# Minibinder mutants against a cyclophilin-like fold protein

The target is a cyclophilin-like fold protein from Pseudomonadota.

Target sequence: MSVRIGTKTFRIDLYDNPTARDLLAKLPLALKANDYPGYDEKVVRLKAPLSMEGAPRGDEPLIPEVGDCEPGNWIAFYYGPIGYWPGKVPLGKIHASIEELLALPDDATVVIEAAK

Starting binder: MSLEELLRRIRYYLGYSLSPAFRRAVREFVEEVRRSGGRMSYEEVRRRLERAIARVEDEEERALLFKALRYVFQ

The two are predicted to dock like this:
């Protein structure tokens, strides 16, 4: 899977879980990413929630990582400590440095596509 | 669940709202609960948050906030 955030493109290696497979099945997506003030993440609000089939009760995101957040109906790109949260599901590894993710603009266009 | 964890969840799950008025109301309410020193019951906290969410005009945002509230008290 690949994501373009603003002008930068990153590869994402999706995990093998039902939530990540549901995301893959809904591609391509064209959405907007926003900083979440006070947290080290950029969030992308989804039109509809991803599958929670077999999902853990919660997750503590890795850094950097891509994850689902069911309570907010978003996916997030994590670039700093988030902690444990109910309703989070890990989606995949993003091939980007923390510095690259921090440098991305607020209110950025996001395009997510299946990789070839 | 501890009061600190409850307030942590409130700030995170309800703090991503497109409504500036709602975001401010959440911040103020978190401080009110903190000042109560644990004297406000979790049931009262839930009722107060439910009333605040009900005042959000955008139907789609209101529905998402009610969903998020379920995770606050899970």
């Amino acid at each position: 899977m690949s994501v373009r955030i603003g002008t930068k493109t990153f590869r994402i290696d999706l995990y093998d879980n039902p939530t990540a497979r549901d995301l893959l099945a809904k591609l391509p997506l064209a959405l907007k990413a926003n900083d979440y003030p006070g947290y080290d993440e950029k969030v992308v609000r989804l039109k509809a929630p991803l599958s929670m089939e077999g999902a853990p009760r919660g997750d503590e995101p890795l850094i950097p990582e891509v994850g689902d957040c069911e309570p907010g109906n978003w996916i997030a790109f994590y670039y700093g400590p988030i902690g444990y949260w109910p309703g989070k599901v890990p989606l995949g590894k993003i091939h980007a440095s923390i510095e690259e993710l921090l440098a991305l603009p607020d209110d950025a266009t996001v395009v997510i596509e299946a990789a070839k | 669940m501890s009061l600190e964890e409850l307030l942590r969840r409130i700030r995170y799950y309800l703090g991503y709202s497109l409504s500036p008025a709602f975001r401010r109301a959440v911040r103020e309410f978190v401080e009110e609960v903190r000042r109560s020193g644990g004297r406000m019951s979790y049931e009262e906290v839930r009722r107060r948050l439910e009333r605040a969410i009900a005042r959000v005009e955008d139907e789609e945002e209101r529905a998402l906030l009610f969903k998020a509230l379920r995770y606050v008290f899970q």

All structures and binding outcomes here are computed predictions, not laboratory measurements.

## 1. Leu64 to Tyr

Leu64, in the binder's fourth helix, rests against target Arg45 and Asn73. With tyrosine there, predicted affinity is lower. The ring keeps both contacts and adds a hydrogen bond to Asn73, so the cause is unclear. The starting binder remains the parent, the design each mutant is made from and compared with until one improves on it.

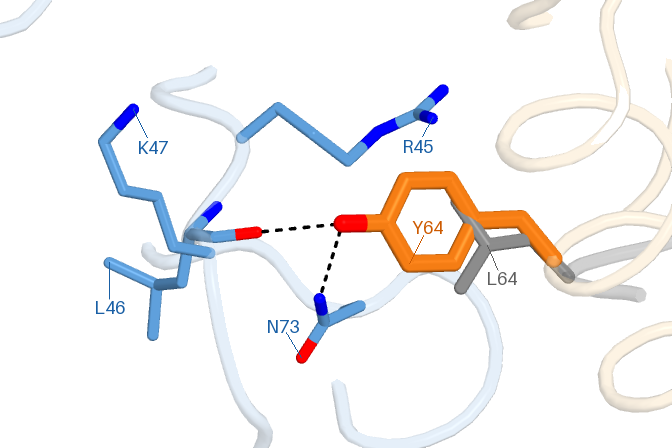
Leu64 to Tyr, with the old side chain gray, the new one orange, and target residues including Arg45 and Asn73 blue. These views use one predicted model apiece and draw its polar contacts as dashes; the description keeps to bonds found in a majority of the models.

## 2. Tyr12 to Asn

Binder Tyr12 reaches from helix 1 to target Tyr36, Tyr39, Trp74 and Trp85, and hydrogen-bonds to the target's Glu41 and Lys88. Asparagine brings a large predicted loss. Only the Trp85 contact and Lys88 bond survive, probably because the short amide cannot fill this aromatic pocket.

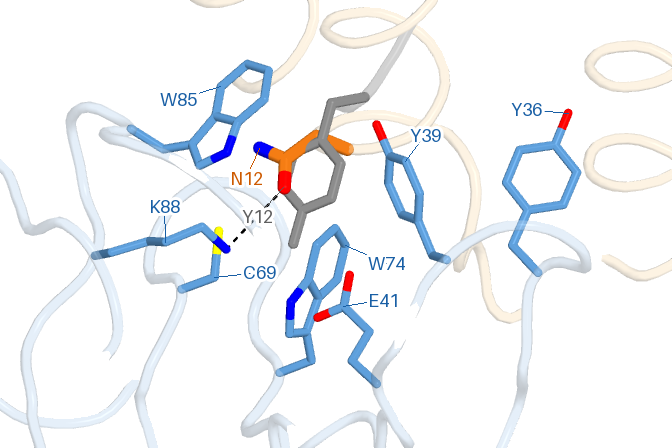
Tyr12 to Asn among target Tyr36, Tyr39, Glu41, Trp74, Trp85 and Lys88.

## 3. Arg8 to Ile

In binder helix 1, Arg8 lies against target Trp85 and hydrogen-bonds to the backbone of target Tyr84. The isoleucine mutant is predicted to bind more weakly. It still touches Trp85, but a hydrocarbon side chain cannot donate the hydrogen bond, which likely explains the cost.

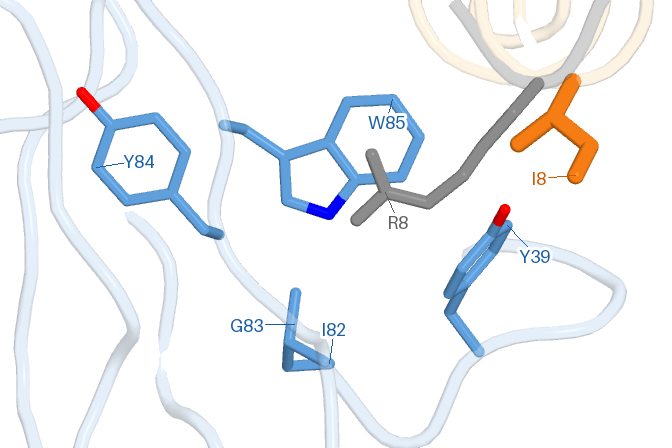
Arg8 to Ile beside target Tyr84 and Trp85.

## 4. Arg9 to Ile, Tyr12 to Pro, Tyr16 to Asp

Binder Arg9 touches target Pro86, and Tyr12 fills the aromatic pocket. Tyr16, in the loop after helix 1, meets target Tyr36, Val43, Arg45 and Trp74. The predicted effect of changing all three is strongly negative. The binder can no longer be placed reliably. Removing two rings and putting proline in a helix could each contribute.

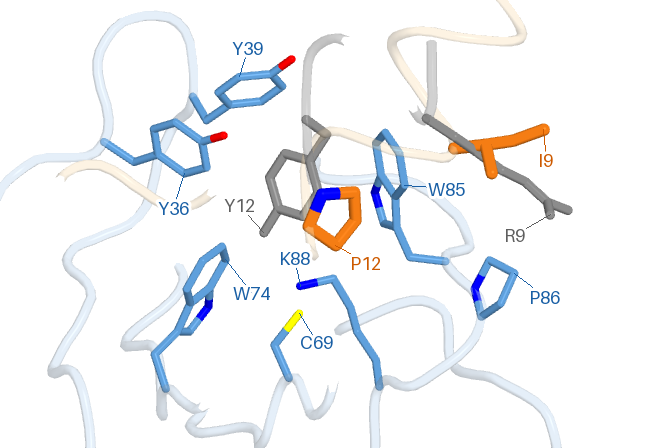
Tyr12 to Pro and Arg9 to Ile, overlaid on the parent's pose near target Trp85 and Pro86.

## 5. Leu18 to Glu

Leu18, a binder loop residue, has no persistent contact with the target. Glutamate gives a predicted gain, and this mutant becomes the parent. Glu18 makes no lasting contact either, but the backbones of binder Arg11 and Gln74 now hydrogen-bond to target Tyr36 and Arg57, respectively. The benefit may be indirect.

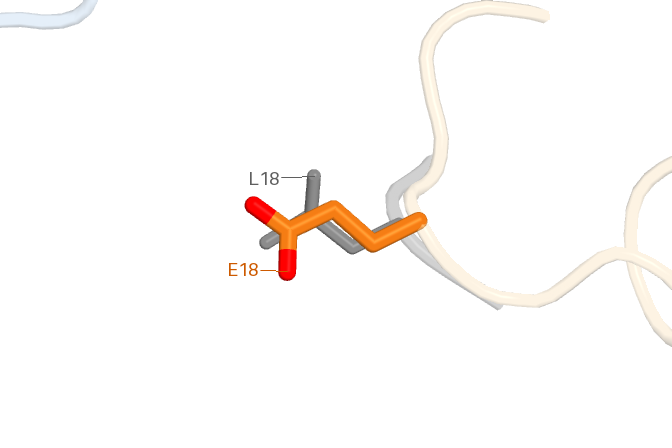
Leu18 to Glu, with no target residue close enough to draw.

## 6. Tyr16 to Phe

This change removes the hydroxyl from the binder ring that meets target Tyr36, Val43, Arg45 and Trp74. Predicted affinity falls. Phenylalanine keeps those contacts, but Arg45 loses its salt bridge to binder Glu61 and its contact with binder Leu64, suggesting a cost in the ring's surroundings.

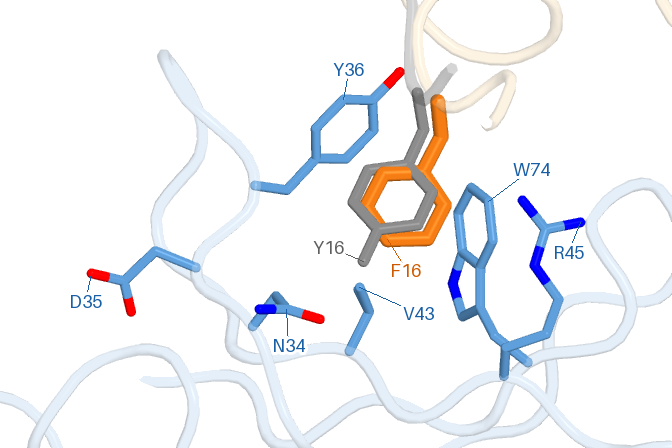
Tyr16 to Phe against target Tyr36, Val43, Arg45 and Trp74.

## 7. Tyr16 to Phe, Phe29 to Leu, Arg55 to Glu

The same ring change comes with changes in binder helices 2 and 3, both off the interface. The result is a large predicted loss. Phe16 now retains only its contact with target Trp74 and its backbone bond to target Tyr36. The remote changes may alter how the binder presents this loop.

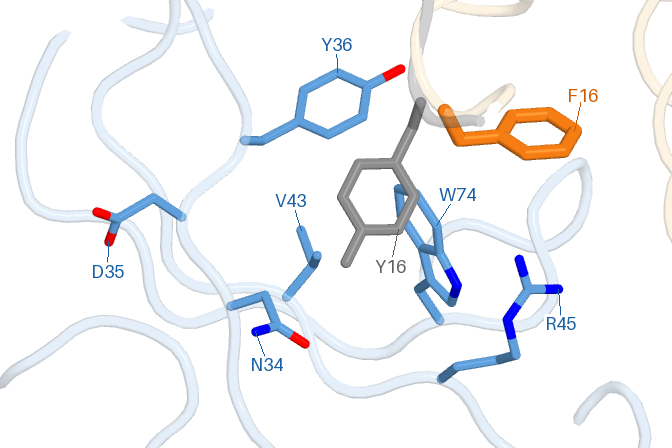
Tyr16 to Phe near target Tyr36, Arg45 and Trp74.

## 8. Phe29 to Leu, Arg55 to Glu, Phe66 to Tyr

None of these binder residues, including Phe66 in helix 4, consistently touches the target. Together the changes have a negative predicted effect. The new side chains also stay off the interface, while contacts elsewhere shuffle and binder Arg9 leaves target Pro86. Altered helix packing is possible, but no single change can be blamed.

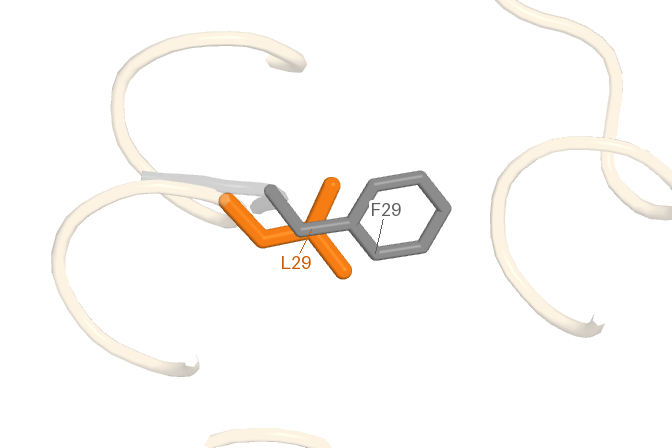
Phe29 to Leu, with no target residue within drawing range.

## 9. Gly15 to Tyr

Gly15, at the end of binder helix 1, just grazes target Tyr36. With tyrosine, predicted affinity is much lower. The new ring finds no stable partner, and the backbones of binder Arg11 and Tyr16 lose their bonds to Tyr36. Glycine probably allows a close approach that a bulky residue prevents.

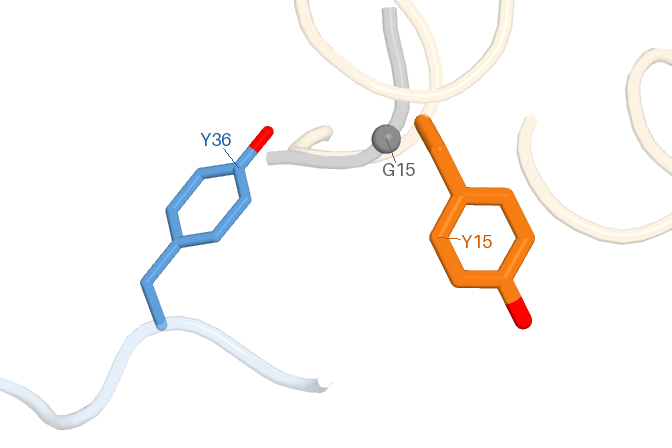
Gly15 to Tyr beside target Tyr36.

## 10. Arg9 to Val, Arg11 to Pro, Glu61 to Lys

Binder Arg9 touches target Pro86 and sits near the like charge of target Arg57. The Arg11 backbone bonds to target Tyr36, and Glu61, in helix 4, pairs with target Arg45. This mutant is predicted to bind far more weakly. No trustworthy pose emerges. Proline may distort helix 1 and lysine may repel Arg45, but their effects cannot be separated.

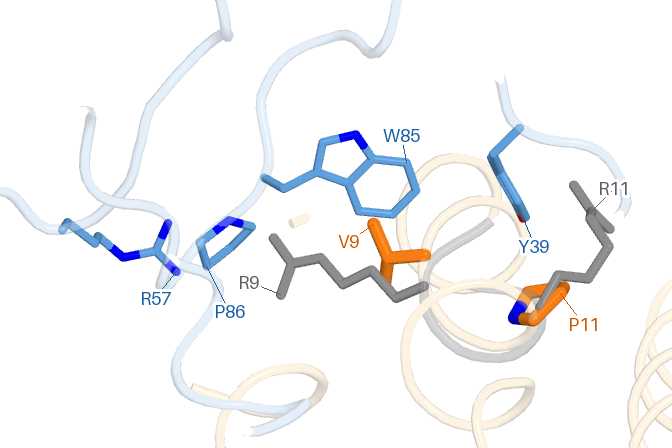
Arg9 to Val and Arg11 to Pro near target Tyr39, Arg57, Trp85 and Pro86.

## 11. Arg11 to Leu

Here binder Arg11, with its backbone bond to target Tyr36, changes alone. The outcome is a predicted loss. Leucine only brushes target Tyr36 and Tyr39, and the bond is gone, so the side chain may help position the backbone.

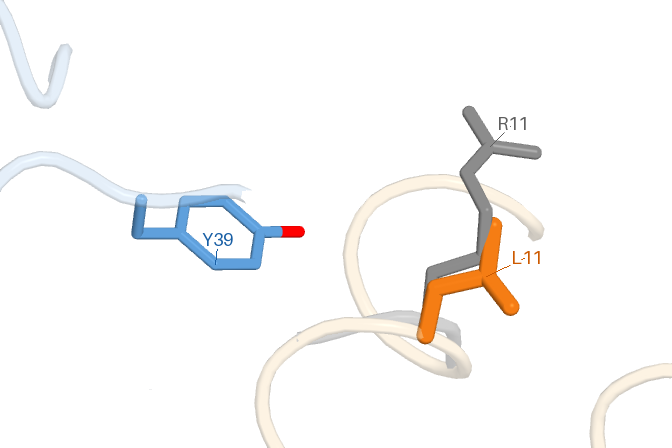
Arg11 to Leu beside target Tyr39.

## 12. Arg39 to Gly, Ala54 to Glu, Phe66 to Tyr

These binder positions lie in a loop, helix 3 and helix 4, all without lasting target contacts. Predicted affinity is higher, and all three changes pass into the parent. The new residues remain off the interface. Binder Lys67 settles against target Glu70, while binder Glu61 loses its salt bridge to target Arg45. These shifts do not clearly explain the gain.

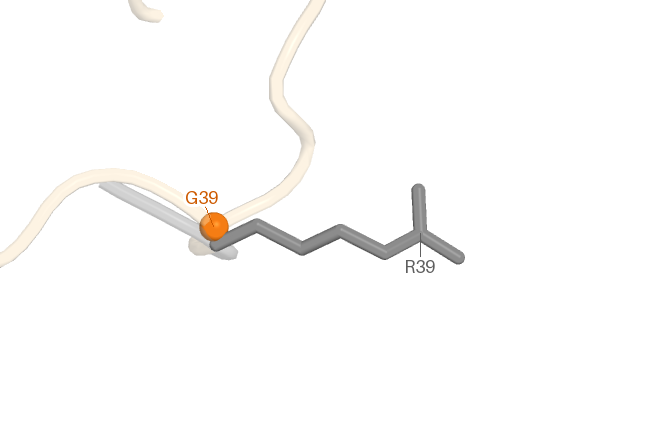
Arg39 to Gly, with no target residue near enough to show.

## 13. Tyr13 to Thr

Tyr13, in binder helix 1, lies against target Pro71 and Trp85 and hydrogen-bonds to the backbone of target Pro86. Threonine lowers predicted affinity sharply. It only skims Pro71 and Trp85 and loses the bond, presumably because it offers a hydroxyl without the ring's reach or surface.

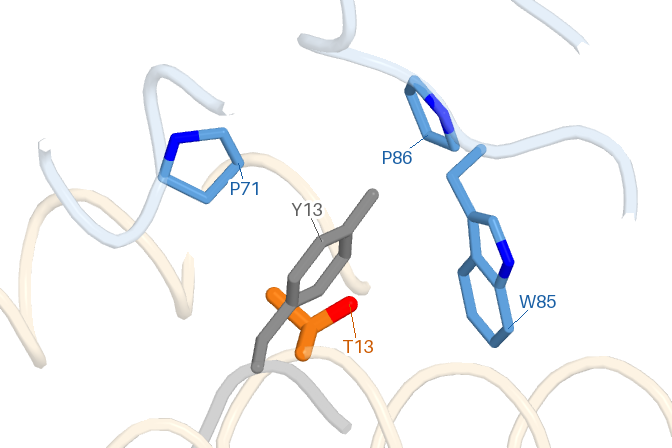
Tyr13 to Thr beside target Pro71, Trp85 and Pro86.

## 14. Arg8 to Met, Arg9 to Val, Tyr12 to Leu

The two binder arginines hold the target loop from Tyr84 to Pro86, next to the pocket that Tyr12 fills. The predicted loss is large, and the binder's placement becomes uncertain. None of the new side chains can hydrogen-bond, so hydrophobicity alone seems a poor match for this site.

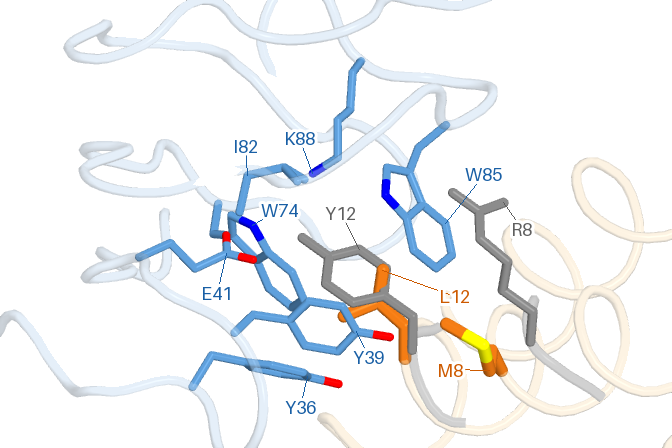
Tyr12 to Leu and Arg8 to Met near target Glu41, Trp85 and Lys88.

## 15. Arg8 to Tyr, Tyr12 to Leu, Leu64 to Gln

Binder Arg8 and Tyr12 both touch target Trp85, while Leu64 meets target Arg45 and Asn73. Binding is predicted to be much weaker, with no dependable pose to inspect. Losing Tyr12 is a plausible cause, since every mutant lacking it fares very poorly, though the other changes may contribute.

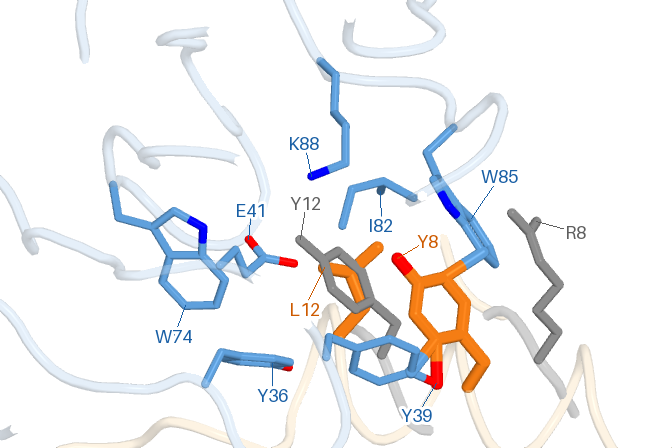
Tyr12 to Leu and Arg8 to Tyr near target Tyr36, Trp74 and Trp85.

## 16. Tyr16 to Met, Gly39 to Arg, Leu64 to Ser

Binder Tyr16 and Leu64 both lean on target Arg45, while Gly39, off the interface, reverts to arginine. The predicted effect is negative. Met16 keeps its backbone bonds and its contact with target Trp74, but shifts toward target Pro71 and Gly72, and Ser64 loses touch. Poorer packing may outweigh a new salt bridge from binder Glu18 to Arg45.

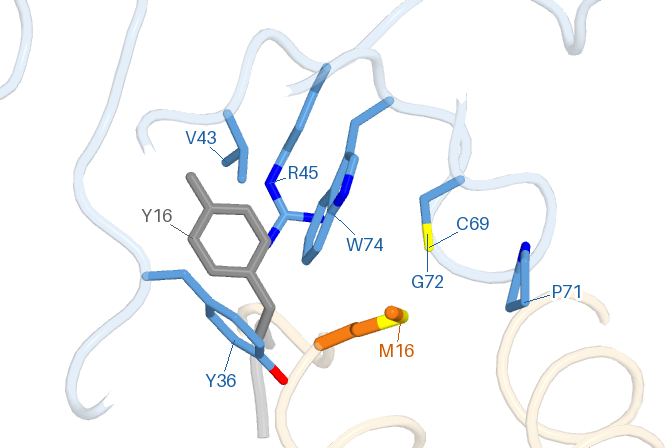
Tyr16 to Met among target Tyr36, Arg45, Pro71, Gly72 and Trp74.

## 17. Met1 to Gln, Tyr16 to Phe, Arg34 to Glu

Met1, at the binder's N-terminus, and Arg34, in helix 2, make no regular target contact, while Tyr16 covers the patch around target Val43 and Trp74. This mutant is predicted to bind more tightly, and all three changes are kept. Phe16 preserves the tyrosine's contacts, binder Glu18 now rests on target Arg45, and binder Leu64 moves from Arg45 to target Gly72. Phenylalanine alone was unfavorable in an earlier parent, so the gain may come from the accompanying changes or the altered background.

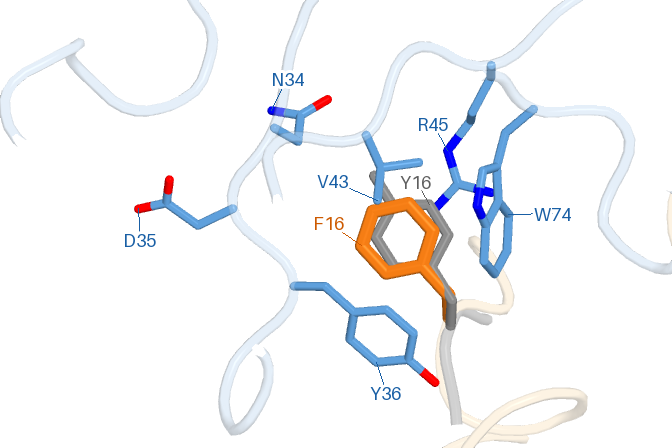
Tyr16 to Phe beside target Tyr36, Val43, Arg45 and Trp74.

## The final design

Mutant 17 is the best overall, with a large predicted gain over the start. It carries Met1 to Gln, Tyr16 to Phe, Leu18 to Glu, Arg34 to Glu, Arg39 to Gly, Ala54 to Glu and Phe66 to Tyr.

Final sequence: QSLEELLRRIRYYLGFSESPAFRRAVREFVEEVERSGGGMSYEEVRRRLERAIERVEDEEERALLYKALRYVFQ

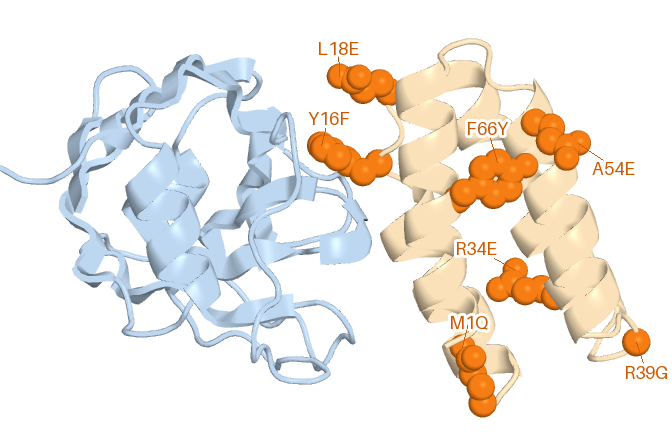
The final complex, with the target pale blue, the binder pale orange, and side chains that differ from the start as orange spheres.

## What this target wants

The predictions favor tyrosines at binder positions 12 and 13, combining broad rings with hydrogen bonds. Tyr12 fills the aromatic pocket and reaches target Glu41 and Lys88, while Tyr13 covers target Pro71 and Trp85. Position 16 suits an aromatic ring, tyrosine or phenylalanine depending on background.

Around this core, they favor arginine at binder positions 8 and 11, glycine at 15, leucine at 64, and glutamate at 18, which ends up paired with target Arg45. Binder Lys67 and Tyr71 engage target Glu70 and Pro71, but neither is varied.

The changes to avoid are shrinking binder Tyr12 or Tyr13, adding bulk at 15 and probably putting proline in helix 1, although proline appears only alongside other changes. Positions off the interface also deserve attention, since every predicted gain includes a change at one of them while keeping the aromatic core.